A minibinder against a DUF5675 family protein from Hallella

The binder covers a surface of loops and short helical stretches on a DUF5675 family protein from Hallella, whose sequence here may represent a single domain. The patch mixes exposed hydrophobic side chains with polar and charged ones.

Target sequence: MQLTLQRYFFSDNYTLGRLYSGNHLICETLEPPSSHLNKHNPLRLIRKAKADGKRAIPKGVYELVMSYSPRFGKRYPRLHGVPGYEGILIHPGNYPADTKGCILPGWNRHPGMVSGSIAATAEIIGIAERAAAWGEKLTLKVVEEHYERSEYFDEVA

Starting binder, 84 residues: MKNFEIPYMSMMDLMAEVEAEAKKKGLSLNEALKMFGELMKGVVEKAKKSGYSDEKTALVADIASDMYADYAVMIAMKKEEEKQ

Predicted complex (target, then binder):
């Protein structure tokens, strides 16, 4: 089973995305500013982008596995094999200050935040637990709506 | 108006404050939810006292309402866990 996180809004302070199962919209997401890199870019570039401040994880396909978080005292979905990052979770939060690279699910009802993050996280947890109960691998595909267009402009510069 | 900043009101921080106080006082889950509700009312009242326009106050109230509803979801989940 594959979920798709499609990033659609980019700023210096945060990134908004939409989380899909096929054509079904599950919720929106809040992340730090995007580097526009992918997981196959050199680790040096990924670390450099992160060193300038909080950064969303690189684009790519990641396994999503329920994992215990000592920080929160409960199990949250965790992304496996994120280059240059450790402990990337999907967990509740509302503002850019609530993440250094984790994905905050909810709904963008007001600028710069998501609401209903506890409820949205619970829905994603239910998907992940059901996949695990059936022995089905769960992956998250992270893509950018506008990044694919901007690559042409970067090559022209 | 240093005593009120909506953009930095973290849901997780507010929940932690309420849960710590609830533990200190031995409050039930329902009493913790009520305490969170009173905290949200206080946020809206502080916005009014800070001279916010009606429009900006309504925005604060909408955000506070969203936070209360999400905390109520968390309380409902904890009650369900206690049954199991």

The binder's fourth helix runs from the target loop bearing Arg109, His110, Met113 and Ser115 to the target helix bearing Ser117, Ile118, Ala119 and Ala122. Its second helix reaches target Phe72, Pro92, Asn94 and Ile118. The structures and binding effects described here are a prediction model's estimates, plausible perhaps, but never measured. Each round applies one or two swaps to the running best, and residues belong to the binder unless assigned to the target.

Round 1. The swaps are p.Ser10Glu, in a loop grazing target Asn94, Tyr95 and Asp98, and p.Ile63Thr, where the fourth helix rests against target His110 and Met113. The variant ranks far worse, and no reliable pose emerges. Threonine offers less hydrophobic surface, and glutamate may repel target Asp98; either could be responsible.

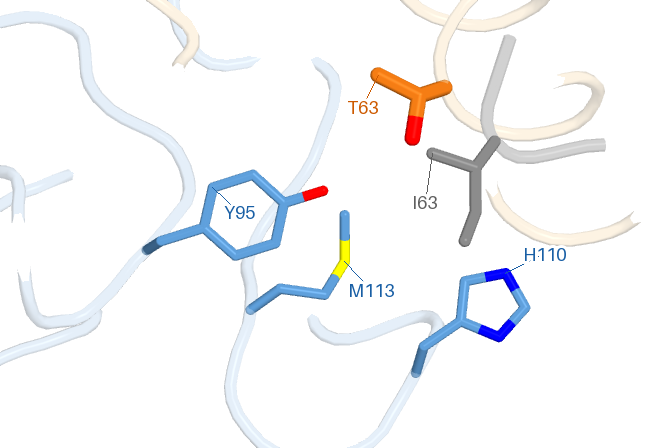
The p.Ile63Thr swap beside target Tyr95, His110 and Met113, with the old side chain gray, the new one orange and target residues blue. Here and below, any dashes link polar atoms that lie close in one sampled model; the description keeps to bonds found in a majority of the models.

Round 2. Here p.Pro7Leu replaces a first-helix proline that brushes target Tyr95, and p.Met67His a fourth-helix methionine lying against that tyrosine. Predicted affinity is higher, and the pair becomes the running best. The Leu7 backbone hydrogen-bonds to target Tyr95, while His67 lightly touches target Asn94, Tyr95 and Met113. Removing proline may free the backbone for this bond, although the swaps cannot be credited separately.

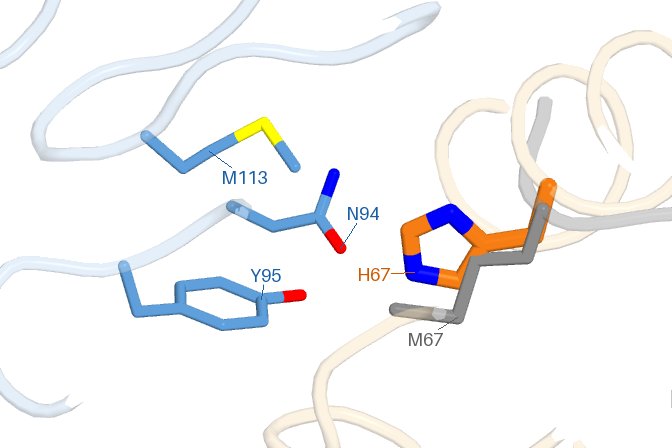
The p.Met67His swap with target Asn94, Tyr95 and Met113.

Round 3. Neither p.Leu14Phe, in the second helix, nor p.Lys79Leu, in the fourth, replaces a residue in steady contact with the target. The modelled interaction gets stronger, and both are carried forward. The new side chains also stay off the interface, but His67 now packs against target Asn94 and hydrogen-bonds to target Tyr95, and Met12 reaches target Ile118. The Met11 backbone bond to target Asn94 lapses. The benefit is presumably indirect, perhaps through the binder's own packing.

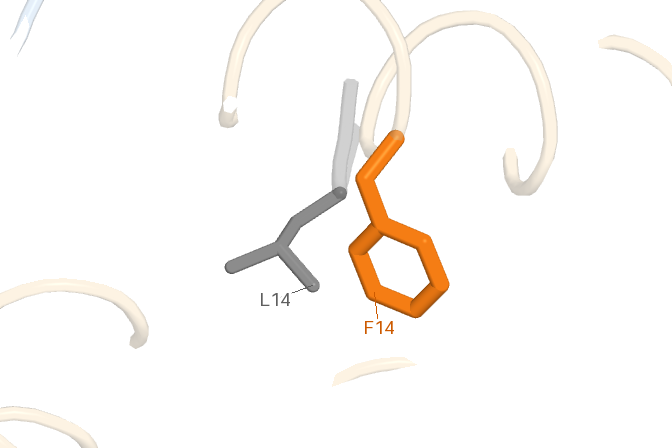
The p.Leu14Phe swap, with no target residue near enough to draw.

Round 4. The swap p.Tyr8Trp enlarges a loop residue skimming target Tyr95, while p.Met12Leu alters a second-helix contact with target Pro92 and Ile118. The ranking is essentially unchanged, so the running best stands. Trp8 finds no steady partner, and Leu12 keeps both contacts while adding target Phe72, with no evident net benefit.

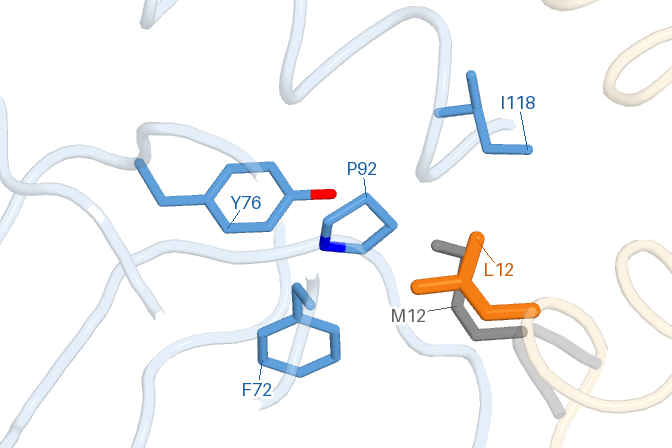
The p.Met12Leu swap among target Phe72, Tyr76, Pro92 and Ile118.

Round 5. A single swap, p.His67Ile, removes the imidazole that touches target Asn94 and bonds to target Tyr95. Predicted affinity is far lower. Ile67 still packs on the tyrosine but cannot hydrogen-bond through its side chain, and Asp70 loses its bond to the backbone of target Ala119. Since the starting methionine also lacked histidine's polar groups, isoleucine's stiff, branched shape may contribute too.

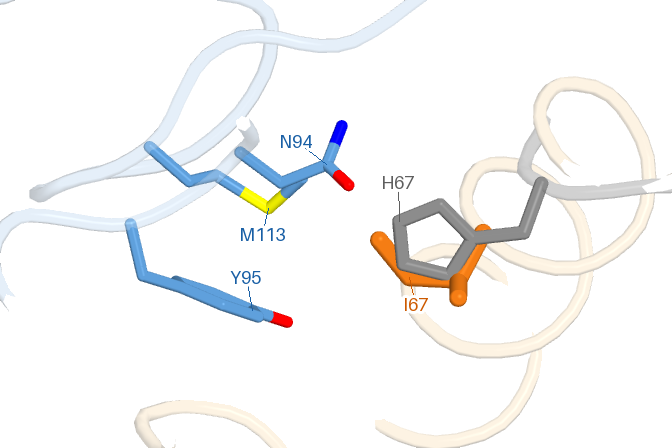
The p.His67Ile swap with target Asn94, Tyr95 and Met113.

Round 6. This round combines p.Leu7Phe, at the backbone bond to target Tyr95, with p.Asp70Glu, at a fourth-helix residue bonded to the backbone of target Ser117, Ile118 and Ala119. The design ranks worse. Phe7 has no steady contact, and Glu70 gains a bond to target Asn94 but loses the one to target Ala119. Aspartate's length probably better suits the exposed backbone amides at the start of this target helix, though Phe7 may share the cost.

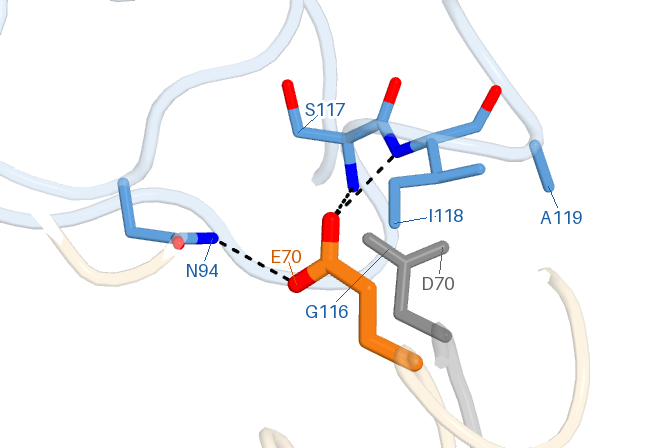
The p.Asp70Glu swap with target Asn94 and the stretch from Gly116 to Ala119.

Round 7. Alongside p.Tyr8Met, at the light contact with target Tyr95, p.Asp66Tyr replaces a fourth-helix residue that salt-bridges target Arg109 and hydrogen-bonds to target Ser115. Predicted affinity holds roughly level, and neither swap is kept. Tyr66 packs on both partners, the Met8 backbone bonds to target Tyr95, and Ser10 settles against target Asn94 and Tyr95. These gains may offset the loss of the salt bridges from both Asp66 and Asp62 to target Arg109.

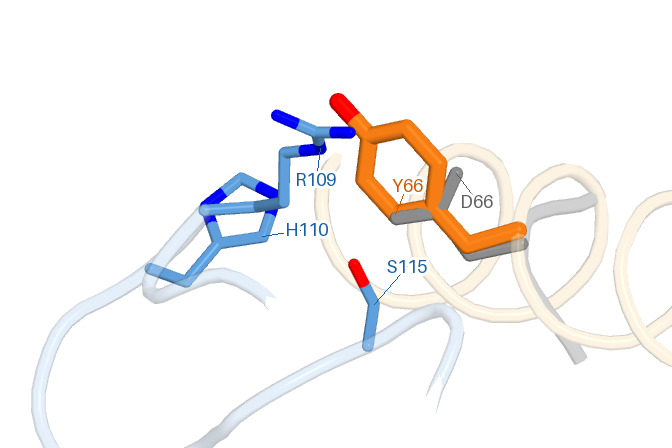
The p.Asp66Tyr swap facing target Arg109, His110 and Ser115.

Round 8. The same positions receive p.Tyr8Trp, beside target Tyr95, and p.Asp66Gln, opposite target Arg109 and Ser115. The modelled interaction gets weaker. Trp8 packs on target Tyr95 and Gln66 keeps the bond to target Ser115, but both salt bridges disappear again. Unlike tyrosine, glutamine does not pack against the arginine, so the loss may go uncompensated.

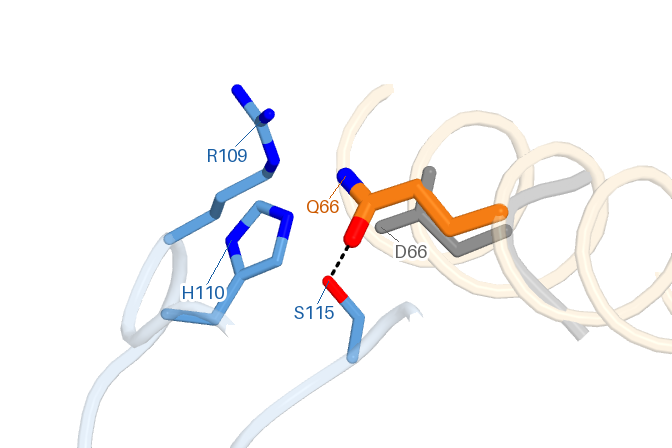
The p.Asp66Gln swap facing target Arg109, His110 and Ser115.

Round 9. The swap p.Leu7Ser shrinks the residue bonded to target Tyr95, and p.Met12Lys puts a charge where methionine meets target Pro92 and Ile118. The variant ranks about the same and is not adopted. Neither new residue holds a steady contact, and His67 loses its hold on the target. However, Met11 packs on target Ile118 and regains its backbone bond to target Asn94, which may compensate.

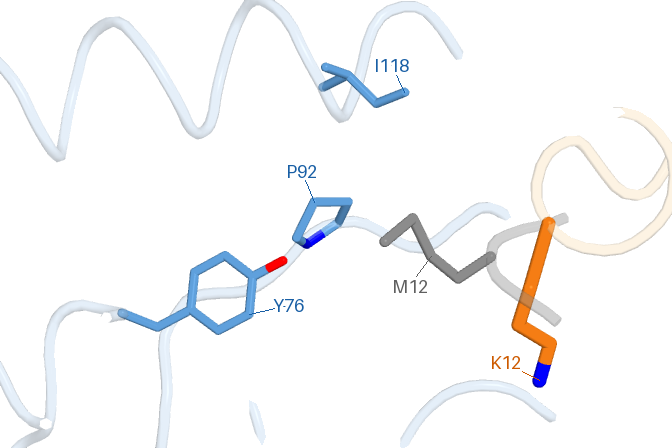
The p.Met12Lys swap near target Tyr76, Pro92 and Ile118.

Round 10. Two conservative swaps fall side by side: p.Asp62Glu, at a residue that salt-bridges target Arg109 and bonds to target His110, and p.Ile63Leu, against target His110 and Met113. The design ranks far worse. Glu62 retains only the histidine bond, Leu63 only the methionine contact, and His67 loses its contacts. With charge and hydrophobicity preserved, side-chain shape is the likely issue.

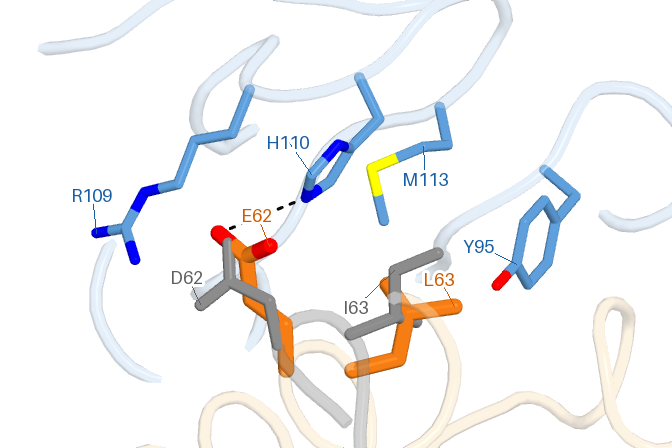
The p.Ile63Leu and p.Asp62Glu swaps with target Tyr95, Arg109, His110 and Met113.

Round 11. Next, p.Asp62Ser removes the carboxylate facing target Arg109 and His110, and p.Val73Ile enlarges a fourth-helix contact with target Ala119. Predicted affinity is lower. Ile73 keeps its partner and Ser62 still bonds to target His110, but the salt bridge goes, as does Ile63's contact with target Met113. A looser hold on this target loop is a plausible cause.

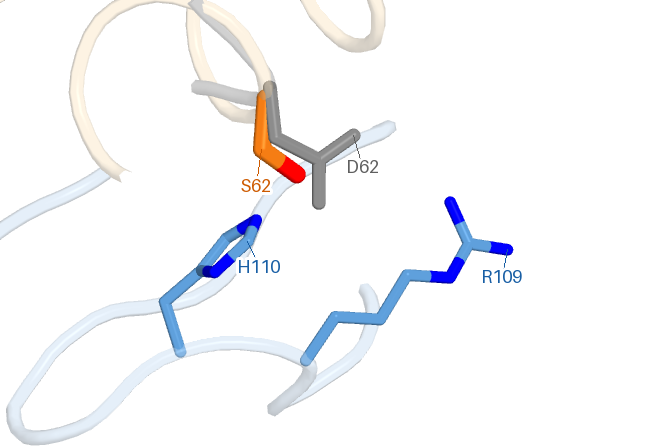
The p.Asp62Ser swap with target Arg109 and His110.

Round 12. The lone swap p.Met74Tyr changes a fourth-helix residue lying against target Ile118. The variant ranks better and becomes the running best. Tyr74 keeps that contact, while Tyr8 now hydrogen-bonds to target Asp98, and the backbones of Met9 and Met11 bond to target Tyr95 and Asn94, respectively. His67 loses its contacts, and Met12 leaves target Ile118. The larger ring may shift the binder enough to seat its early loop more closely.

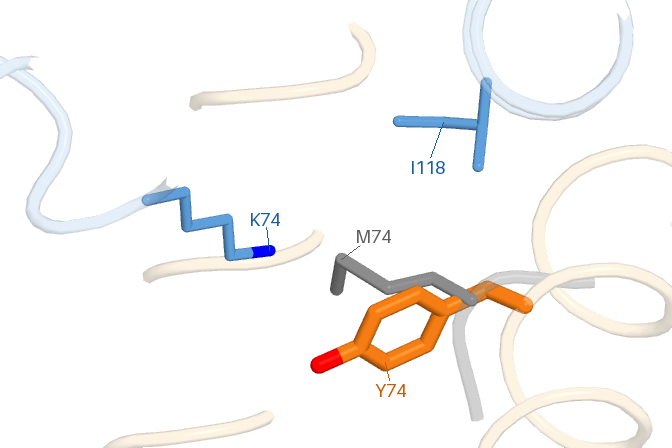
The p.Met74Tyr swap beside target Lys74 and Ile118.

Round 13. The swap p.Met15Leu alters a second-helix contact with target Ile118, and p.Asp70Trp replaces the aspartate bonded to the backbone of target Ser117 through Ala119. Predicted affinity is far lower, with no dependable pose. Tryptophan cannot reproduce the carboxylate's bonds and probably crowds the site, although Leu15's share is unknown.

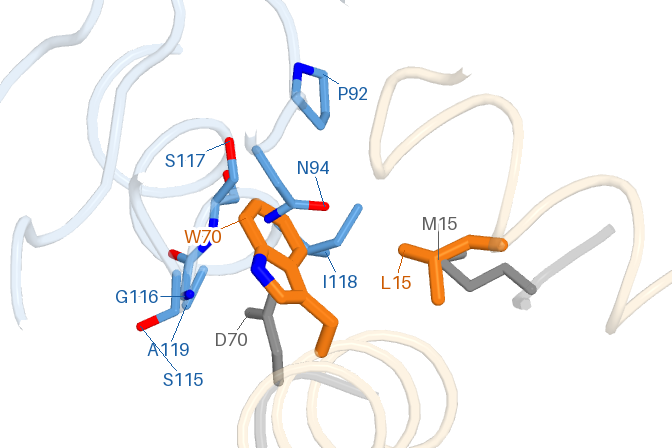
The p.Asp70Trp and p.Met15Leu swaps, overlaid on the earlier design's pose, near target Pro92, Asn94 and Ser115 through Ala119.

Round 14. Here p.Met15Glu brings a charge to the contact with target Ile118, and p.Leu59Met changes a fourth-helix residue resting on target His110. The modelled interaction gets much weaker. Met59 preserves its contact, whereas Glu15 only grazes target Lys74 and Ile118. Lost hydrophobic packing at position 15 seems the likelier cause.

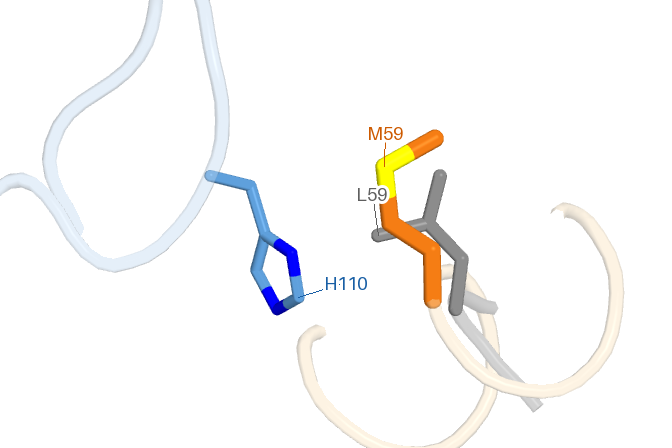
The p.Leu59Met swap against target His110.

Round 15. The swap p.Leu7Arg changes the residue whose backbone bonds to target Tyr95, while p.Tyr8Phe removes the hydroxyl from a ring that packs on target Tyr95 and Asp98 and bonds to the latter. The design ranks worse. Arg7 touches target Ala97 instead, Phe8 has no steady contact, and Met9 loses its backbone bond. The hydroxyl may have come to anchor this loop, though Arg7 could also unsettle it.

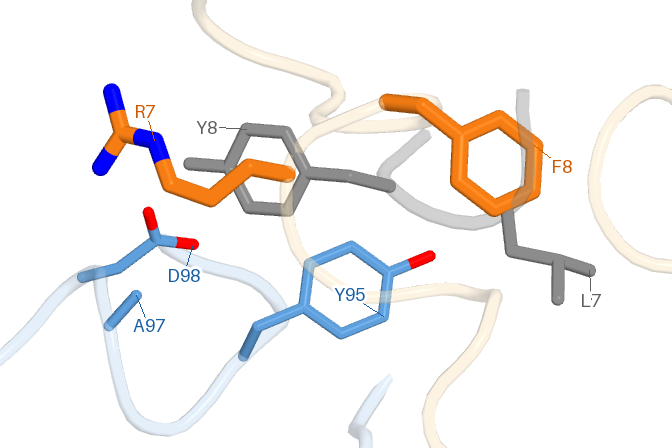
The p.Tyr8Phe and p.Leu7Arg swaps with target Tyr95, Ala97 and Asp98.

Round 16. Together, p.Tyr8Ile and p.Asp62Tyr replace the ring against target Tyr95 and Asp98 and the carboxylate facing target Arg109 and His110. The variant ranks far worse, and its placement is uncertain. Removing polar contacts at two separate sites, and adding bulk at one, may be more than the interface can absorb.

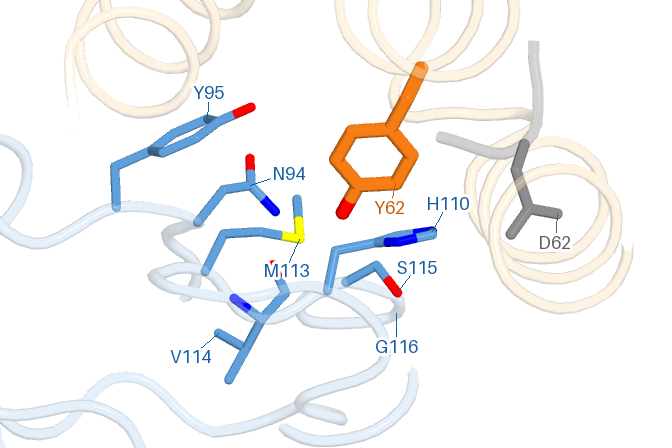
The p.Asp62Tyr swap, overlaid on the earlier design's pose, near target Asn94, Tyr95, His110 and Met113 through Gly116.

Round 17. The swap p.Leu7Gln revisits the backbone bond to target Tyr95, and p.Ile63Phe the contact with target His110 and Met113. Predicted affinity is far lower. Gln7 merely brushes the tyrosine, while Phe63 abandons target His110 and spreads over target Asn94, Tyr95, Met113 and Ser115. Tyr8 loses its bond to target Asp98, suggesting that the ring's new contacts may come at the expense of the surrounding fit.

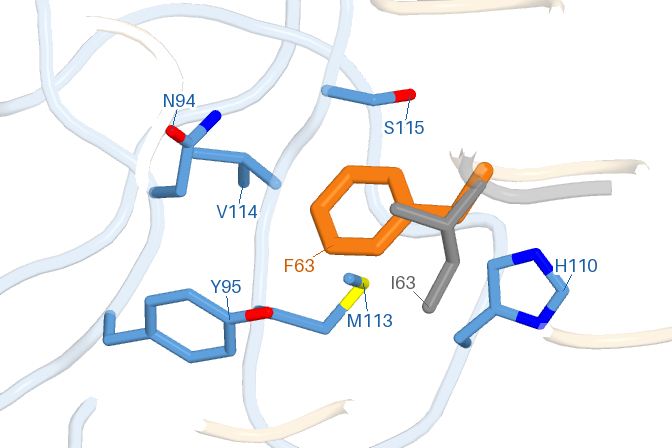
The p.Ile63Phe swap among target Asn94, Tyr95, His110, Met113, Val114 and Ser115.

The best design overall comes from round 12 and carries p.Pro7Leu, p.Leu14Phe, p.Met67His, p.Met74Tyr and p.Lys79Leu. It ranks far better than the start, and its interface is predicted with confidence.

Final binder: MKNFEILYMSMMDFMAEVEAEAKKKGLSLNEALKMFGELMKGVVEKAKKSGYSDEKTALVADIASDHYADYAVYIAMKLEEEKQ

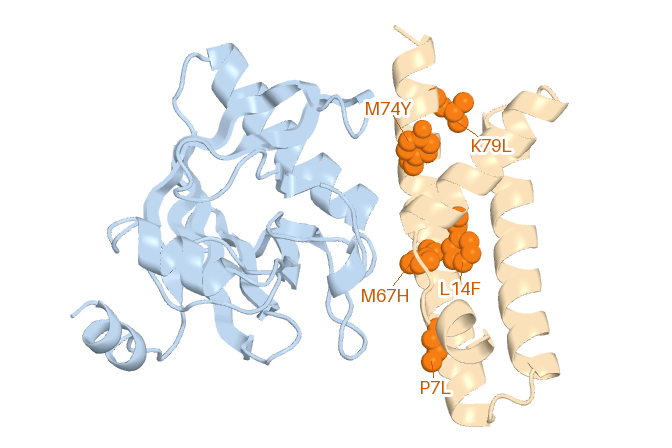
The whole final complex, with the target pale blue, the binder pale orange and side chains that differ from the start as orange spheres.

The predictions favor short acidic side chains along the fourth helix: Asp70 against the backbone of target Ser117 through Ala119, Asp62 facing target Arg109 and His110, and Asp66 facing target Arg109 and Ser115, where tyrosine also appears tolerable. They favor hydrophobic cover for target Ile118 from Met11, Met15 and Tyr74, with Ile63 fitted against target His110 and Met113. Leu59, Val73 and Met77 supply further nonpolar contacts. Residues 7 to 11 hold target Asn94 and Tyr95 through backbone bonds, and the Tyr8 hydroxyl reaches target Asp98. Position 12 seems permissive, while Phe14 and Leu79 help as a pair without steady target contact.

The predictions disfavor isoleucine in place of His67, even though the histidine has no steady contact in the final model. They also argue against lengthening or replacing Asp62 and Asp70, reshaping Ile63, placing an acid at position 15, and removing the Tyr8 hydroxyl once it meets target Asp98. These latter cautions rest on paired swaps, so the cost of each change alone remains uncertain.